# Shaping a minibinder for a peptidoglycan-binding domain-containing protein

The target is a peptidoglycan-binding domain-containing protein from Gammaproteobacteria, possibly just one domain of it.

Target sequence: MQVLRAIVCISFLCLYGVQSNASEKFRVVDSDTQKGVRAYIDRIDVNQKKQRVSITGTDGYVQKDFTCSLLETLVVTPIIHRAYYFSTFECPVSMSTISLKSNKRQVNLVRNAESSFNKGDFGTAALAYSEAAYRLSSLGHHGQEALDLELNAYLAAANYLSVSESTVFDVQQDKRVMSSQLQKAILILQDEKGLKATGKLDFQTLSTMSSKSLPEVLFSPPDKN

Starting minibinder, 94 residues: SEKEELRDELVERLEEAEEKGESHRVYEIIFDFLDEKLEELYKEHEETGGDPEVKREILERYEFRDEVRKITPDLYPSGRVKLRYILEAIREIR

Here is the predicted structure of the unmutated complex.
């Protein structure tokens, strides 16, 4: 009985598995230039467990064989996060080429933030760094790049509010936790401006600090000087 | 309402992408839509010399942006990154 059931199960899997067990073969490219994009390939299974299963080379081709079954999801994440949007696909992938859109607005945000900070326009720097961090986290990138942008937003806000940079984060807590000194300064600003007392660098607060609008930092190149 | 009009327009763009087999562009489409709506109002704000009503509309666009962003990051870690699930969530925005 068990030997018969095992044989039938193996035969059934071989029949159906041959069609569904083929390695995924696709290329990841820039949608504008058609050049290859280096990307991480993550697989999310039916139990929502994420596993890195491959990467693409500079030519954009999948370098390590993997399979992806019905009901699973692939997440294609560019290695240079701020250069491209990531994409998700239901398995199996039906297309031979995956085209990723360049995230030029993210690059411009960071350039504007850096330029503004260096010129002492700390309000604009805080707005641009905060938006860049928010966009990366909204794309599911919670790694060091997003953390660095958040840190720089808090440093810019501290400079705007005359709070010591050495006290920007609570070192004894989560590094992402704003210090009580910076939070208090934000609350004071919010009260003075008639804003909601969130104690956070929310958009209304940032817009009162910034000399530029959000579209200016999104679409305009940074001033040279 | 104005929020419901924004929601319906965003849904139309996402549905169009689904029909074209471009579901992988969902986050690009969402960000482009939100940026376009904000840019329109910032231009009007400058042209009107800072009309308080236009400023209020800008703030409402940011509230809508925040509502959309609440549902998109939560879907990604759960493996519910399918465009269909994102559309379902956006349609519920009031």
């Amino acid at each position: 009985m068990q030997v018969l059931r095992a044989i039938v199960c193996i035969s059934f899997l071989c029949l159906y598995g041959v069609q569904s067990n083929a390695s995924e073969k696709f290329r990841v490219v820039d949608s504008d230039t058609q050049k290859g994009v280096r990307a991480y390939i993550d697989r999310i299974d039916v139990n929502q467990k994420k596993q890195r299963v491959s990467i693409t080379g500079t030519d954009g081709y999948v370098q390590k064989d993997f399979t992806c079954s019905l009901l699973e999801t692939l997440v294609v994440t560019p290695i240079i996060h701020r250069a491209y949007y990531f994409s998700t696909f239901e398995c199996p992938v039906s297309m031979s080429t995956i085209s990723l859109k360049s995230n030029k607005r993210q690059v411009n945000l960071v350039r504007n933030a850096e330029s503004s900070f260096n010129k002492g326009d700390f309000g604009t720097a805080a707005l641009a760094y905060s938006e860049a961090a928010y966009r990366l986290s909204s794309l599911g990138h919670h790694g060091q790049e997003a953390l660095d942008l958040e840190l720089n937003a808090y440093l810019a806000a501290a400079n705007y509010l005359s709070v010591s940079e050495s006290t920007v984060f609570d070192v004894q807590q989560d590094k992402r936790v704003m210090s009580s000194q910076l939070q208090k300064a934000i609350l004071i600003l919010q009260d003075e401006k008639g804003l909601k007392a969130t104690g956070k660098l929310d958009f209304q607060t940032l817009s009162t600090m910034s000399s530029k609008s959000l579209p200016e930092v999104l679409f305009s190149p940074p001033d040279k000087n | 309402s104005e929020k419901e009009e924004l929601r319906d327009e965003l849904v139309e763009r996402l549905e169009e992408a689904e029909e074209k087999g471009e579901s992988h562009r969902v986050y690009e489409i969402i960000f482009d839509f939100l940026d376009e709506k904000l840019e329109e109002l910032y231009k009007e704000h400058e042209e009107t010399g800072g009309d308080p009503e236009v400023k209020r509309e800008i703030l409402e666009r940011y509230e809508f942006r925040d509502e959309v962003r609440k549902i998109t990051p939560d879907l990604y870690p759960s493996g519910r990154v399918k465009l269909r699930y994102i559309l379902e969530a956006i349609r519920e925005i009031r």

The site spans target strands carrying T73, V75 and T88, a loop bearing Y85 and F86, and helices that mix charged R105, E131 and R135 with nonpolar L139, L214, P215 and F219. The binder meets it mainly through helices 2 and 3.

All structures and outcomes here are computed predictions, and none has been checked by experiment. Each design is built on and compared with the best so far, called the working design.

## 1. E28R, Y42F, R69G

Q: What happens when we combine E28R and Y42F in binder helix 2 with R69G in helix 3?

A: Predicted binding is greatly reduced. Originally, binder E28 lies against target Y85 and K101, Y42 meets target P215, and R69 forms a salt bridge with target E131. The variant cannot be placed reliably. Repulsion from K101 or a glycine-weakened helix could contribute, but we cannot separate the substitutions.

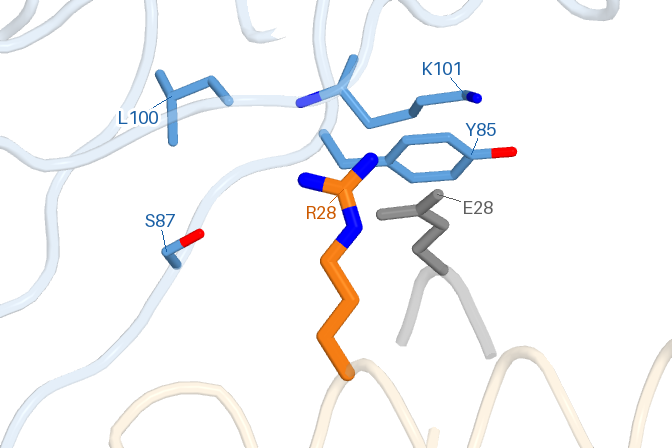
E28R laid onto the earlier pose, with the old side chain gray, the new one orange, and target Y85, S87, L100 and K101 blue. Each close-up shows one of several predicted models, with close polar atoms joined by dashes; the text follows the consensus of the predictions, so the two can differ.

## 2. E39D

Q: How does E39D, a shorter acid in helix 2, fare?

A: Predicted binding is essentially unchanged. Either acid rests against target F219, so this contact apparently tolerates a shorter reach.

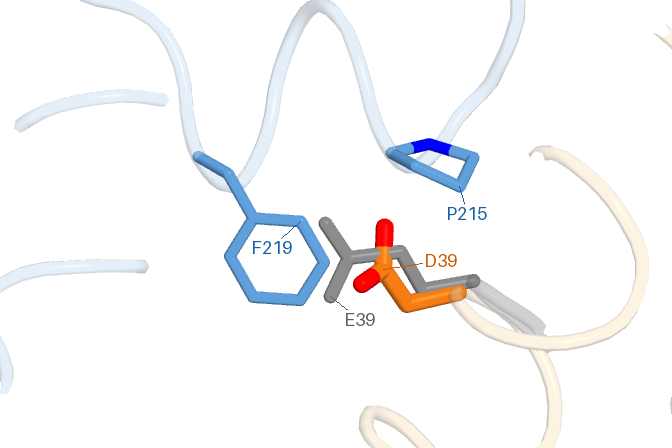
E39D beside target P215 and F219.

## 3. E28Q, D35Y, D66W

Q: What about E28Q and D35Y in helix 2, with D66W in helix 3?

A: The calculation disfavors them. Three acids disappear, including binder D35, which pairs with target R105 and R135. Losing those salt bridges is a plausible cause, though the substitutions come together and their new contacts are uncertain.

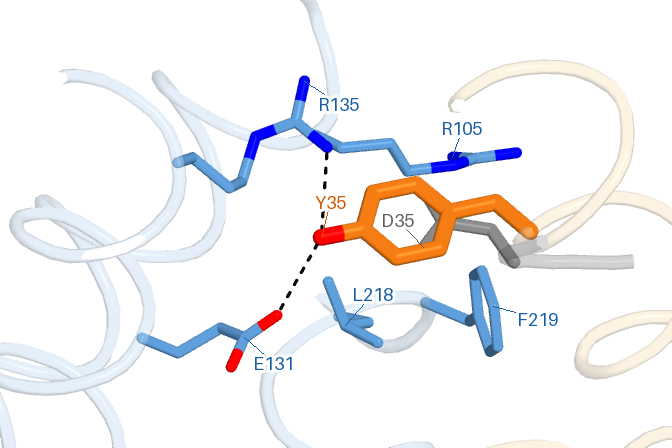
D35Y among target R105, E131, R135 and F219.

## 4. L59S

Q: What does L59S do in helix 3?

A: Predicted affinity stays about level. Leucine only grazes target F203 and Q204, and serine makes no lasting contact, so there is probably little to lose.

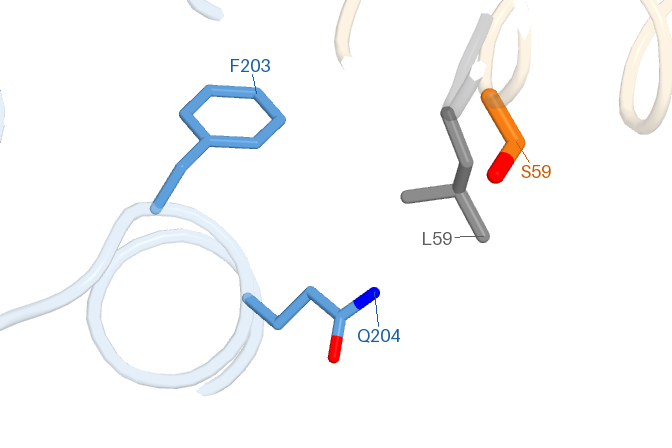
L59S near target F203 and Q204.

## 5. F31Y, L59A, R69Q

Q: Suppose we make F31Y in helix 2, plus L59A and R69Q in helix 3?

A: The calculation has no clear preference. Binder Y31 keeps the phenylalanine's contacts with target Y85 and L139 but loses R135 and S138, while A59 stays clear of the target. Binder Q69 trades the salt bridge to target E131 for a hydrogen bond to Y134, suggesting that this bridge is replaceable.

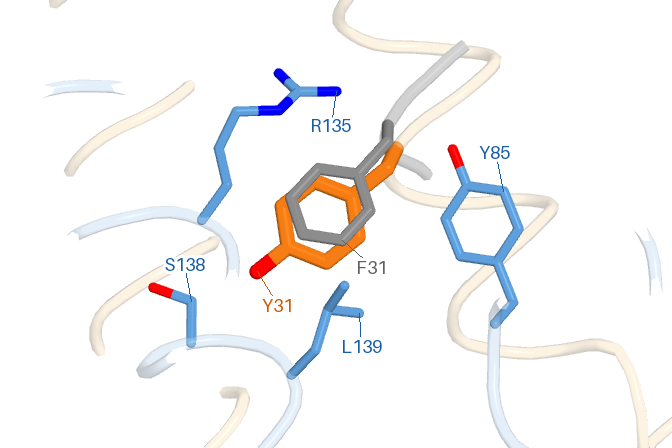
F31Y with target Y85, R135, S138 and L139.

## 6. L38R

Q: How does the site respond to L38R in helix 2?

A: Predicted affinity is lower. Leucine merely brushes target L214, yet with arginine no dependable bound arrangement emerges. A long, positive side chain may fit poorly between nonpolar surface and target R135.

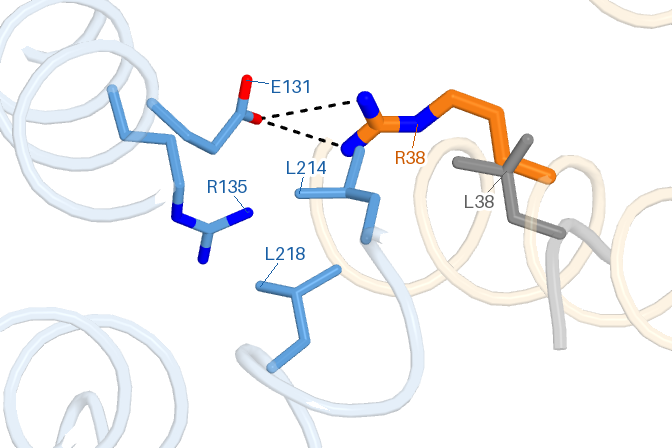
L38R near target E131, R135, L214 and L218.

## 7. V81I

Q: What follows from V81I, in the loop after helix 3?

A: Predicted binding hardly moves. Valine touches target T73 and T88, with a backbone hydrogen bond to the latter, whereas isoleucine only skims T88. A new contact between binder R69 and target S138 may compensate.

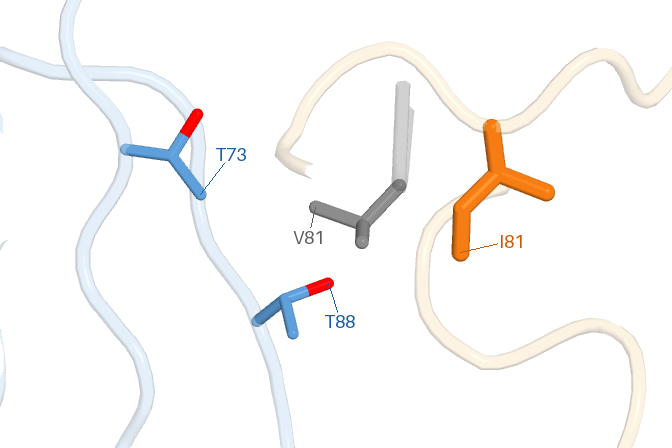
V81I beside target T73 and T88.

## 8. D32F, D35Q, E39F

Q: Where do D32F, D35Q and E39F, all in helix 2, take us?

A: Together they are predicted to diminish binding. In the working design, D32 lightly touches target Y85, D35 pairs with target R105 and R135, and E39 meets target F219. The variant's placement is uncertain, but removing three acids plausibly spoils the charge match with those arginines.

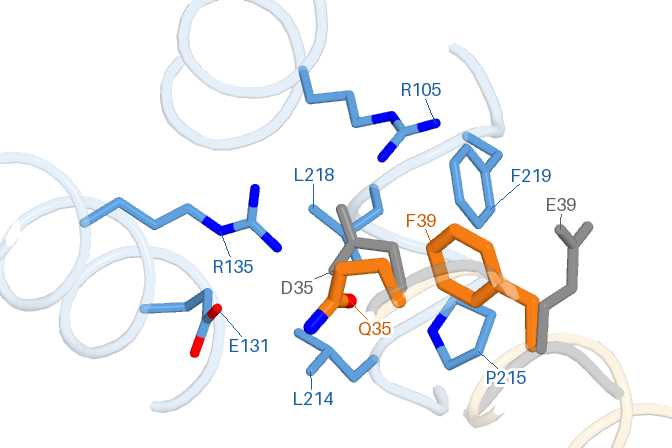
D35Q and E39F laid onto the earlier pose, near target R105, R135, P215 and F219.

## 9. D35L

Q: And D35L alone, in the same helix?

A: Predicted binding is reduced. Leucine resembles aspartate in shape but cannot form salt bridges with target R105 and R135, and the binder no longer settles convincingly on the target. This isolates position 35, where tyrosine and glutamine also accompany losses, and suggests that its negative charge matters.

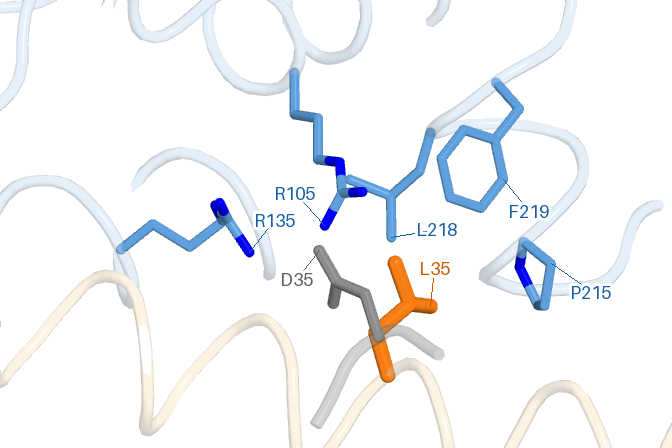
D35L among target R105, R135, L218 and F219.

## 10. D66L

Q: What if the same exchange is made in helix 3, as D66L?

A: Predicted affinity is much the same. Aspartate has only a glancing contact with target Y134, and leucine has no persistent one. Unlike binder D35, this acid has no salt bridge to lose, which may explain the tolerance.

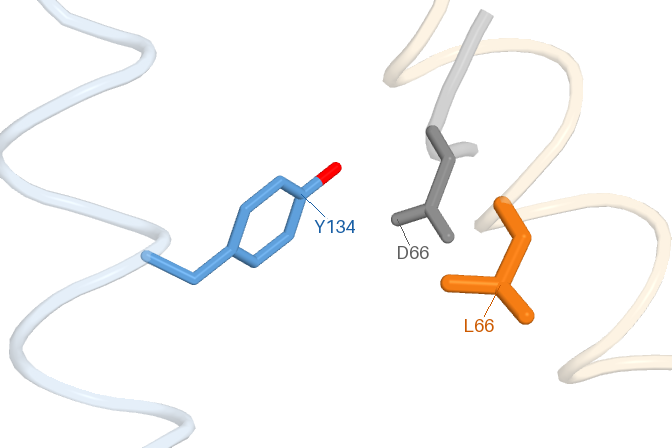
D66L near target Y134.

## 11. Y27R, D32S, E39A

Q: How do Y27R, D32S and E39A work together in helix 2?

A: They leave predicted binding about unchanged. Binder R27 keeps the tyrosine's contacts with target F86 and L139 and adds a hydrogen bond to the L139 backbone. Binder S32 loses a faint contact with target Y85, while A39 still reaches target F219. The starting sequence remains our working design.

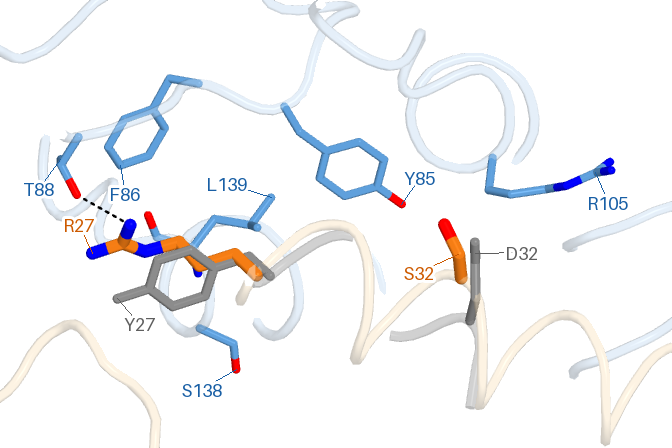
Y27R and D32S with target Y85, F86, R105 and L139.

## 12. P73K

Q: What should we expect from P73K in helix 3?

A: Predicted binding is greatly improved, and this becomes the working design. Like proline, lysine only brushes target S137 and S138, now also G140. Its neighbors gain more: binder R69 contacts target S138, T72 hydrogen-bonds to that serine's backbone, and Y76 leans on target K50. Proline cannot donate a helical hydrogen bond, so replacing it may let the helix sit better.

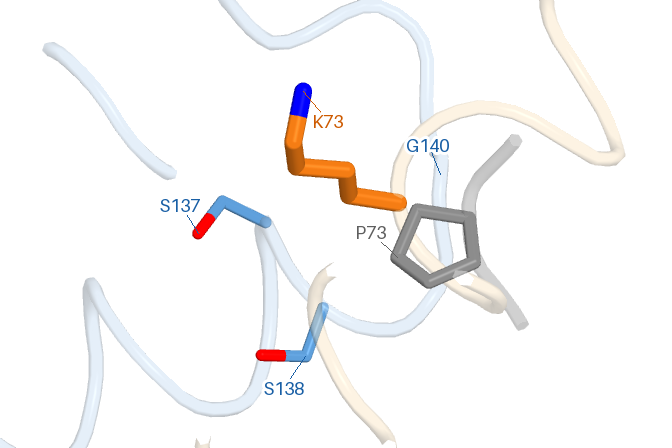
P73K beside target S137, S138 and G140.

## 13. E19R, Y42F, T72S

Q: What comes of E19R, Y42F and T72S, in helices 1, 2 and 3 respectively?

A: The calculation strongly disfavors this set. Binder position 19 stays off the target, F42 adds target L214 to its P215 contact, and S72 hydrogen-bonds to the backbone of target G140 as well as S138. However, binder Y76 loses its hold on target D42, K50 and V75. That may outweigh the gains, though no single substitution can be blamed.

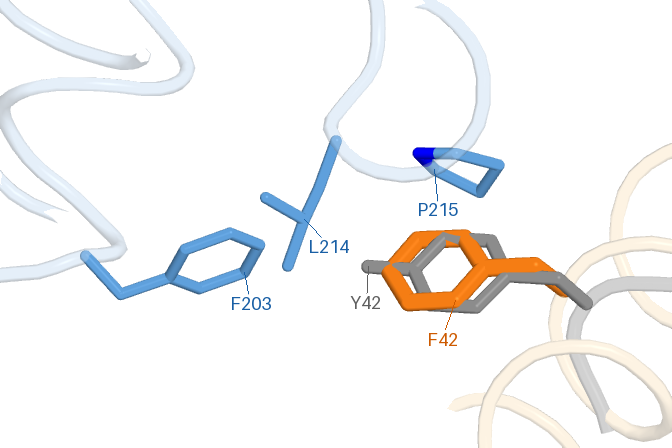
Y42F with target F203, L214 and P215.

## 14. Y42F, R69Y, T72S

Q: What comes of Y42F in helix 2 with R69Y and T72S in helix 3?

A: Predicted affinity is higher, and all three join P73K in the working design. Binder F42 extends from target P215 to E216 and F219. Binder Y69 gives up the arginine's hydrogen bonds to target S137 and S138, still lies against Y134 and S138, and gains packing and a hydrogen bond with R135. Binder S72 preserves the bond to the target S138 backbone.

A neutral ring may suit target R135 better than another positive charge does, but R69Y is not tested alone.

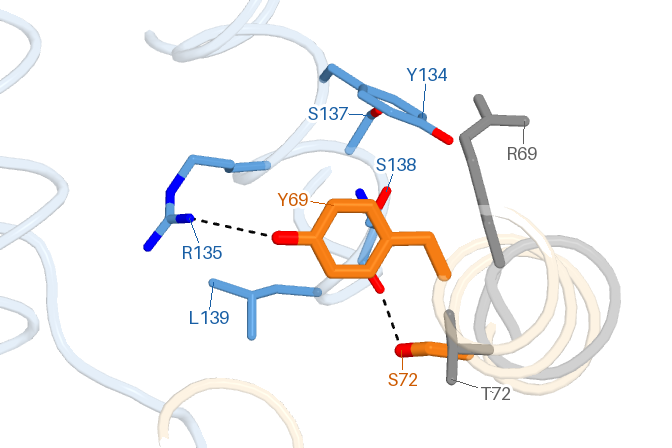
R69Y and T72S among target Y134, R135, S137 and S138.

## 15. H45N

Q: What is the effect of H45N in helix 2?

A: Predicted binding is effectively unchanged, so histidine stays. Neither residue engages the target steadily. Binder D35 loses its salt bridge to target R105, hinting that its pairing with R135 can suffice here.

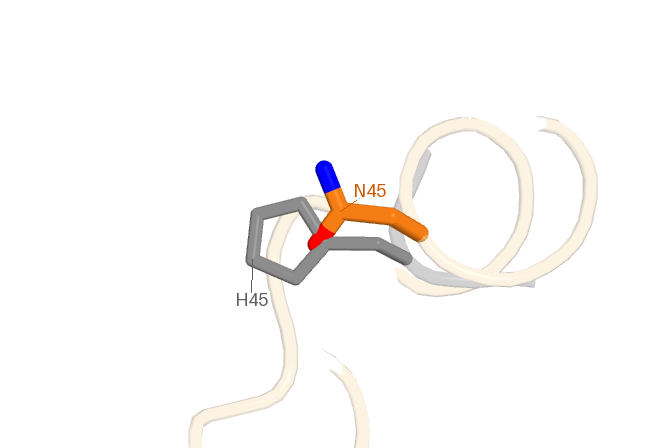
H45N, with no target residue close enough to draw.

## 16. V26L, L38M, E39V

Q: How does helix 2 take V26L, L38M and E39V?

A: This design is inferior by the score. Binder position 26 grazes target T88 either way, while M38 exchanges packing against target F219 for a light touch on L214. Binder V39 meets target P215 and F219 but loses the salt bridge that E39 now makes with target R105. Either loss could matter, as could the vanished hydrogen bond between binder D32 and target Y85.

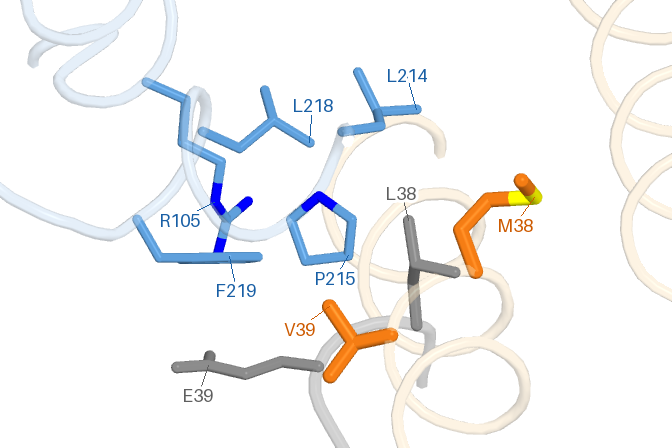
E39V and L38M near target R105, L214, P215 and F219.

## 17. F31W

Q: What does a larger ring, F31W, do in helix 2?

A: Predicted affinity is far lower. Phenylalanine nestles among target Y85, R135, S138 and L139, and tryptophan keeps all but R135. Tyrosine also loses that contact in design 5, with no net penalty, so contacts alone do not explain the drop. The double ring may simply be too bulky.

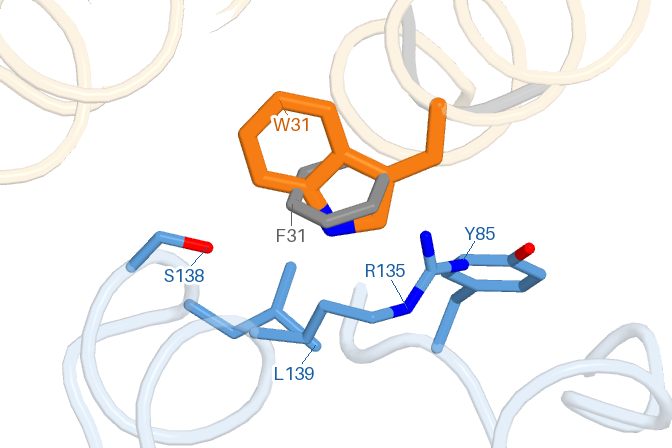
F31W among target Y85, R135, S138 and L139.

## 18. E19R, E57K, E92K

Q: What if E19R, E57K and E92K reverse charges in helices 1, 3 and 4?

A: Predicted binding remains about the same, and the substitutions are not kept. None of these positions holds a target contact before or after. This makes E19R a less likely cause of the loss in design 13, although its sequence background differs.

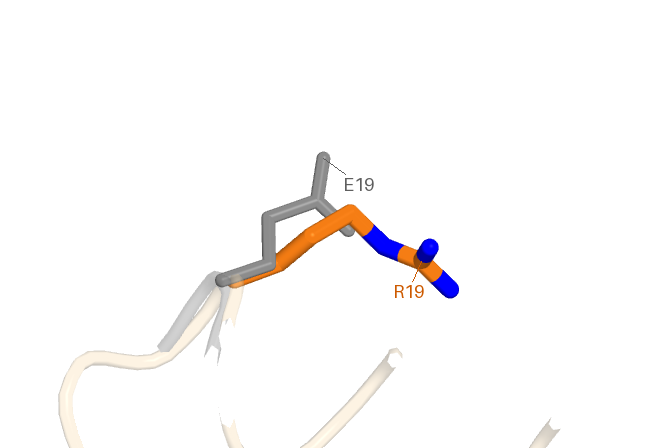
E19R, with no target residue near enough to show.

## What the target asks of a binder

Design 14 is the best overall. It carries Y42F, R69Y, T72S and P73K, and its predicted binding is greatly improved over the start.

Final sequence: SEKEELRDELVERLEEAEEKGESHRVYEIIFDFLDEKLEELFKEHEETGGDPEVKREILERYEFRDEVYKISKDLYPSGRVKLRYILEAIREIR

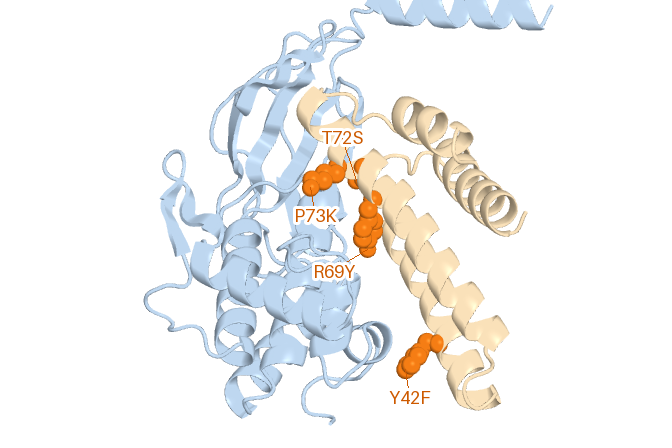
The final complex, with the target pale blue, the binder pale orange and side chains that differ from the start as orange spheres.

On binder helix 2, the predictions favor aspartate at 35, facing target R105 and R135, and phenylalanine at 31, against target Y85 and L139. Binder E28 and E39 add salt bridges to target K101 and R105 respectively, though position 39 tolerates some change. Nonpolar binder L38 and F42 cover target F219.

On helix 3, the predictions strongly favor lysine over proline at 73, probably for the backbone's sake. Tyrosine at 69, against target Y134 and R135, is favored as a set with binder F42 and S72. Binder Y62 and Y76 supply further aromatic packing, though neither is varied.

The calculations argue against removing the charge at binder position 35, placing arginine at 38 or enlarging 31 to tryptophan, and they show little to gain from substitutions away from the interface.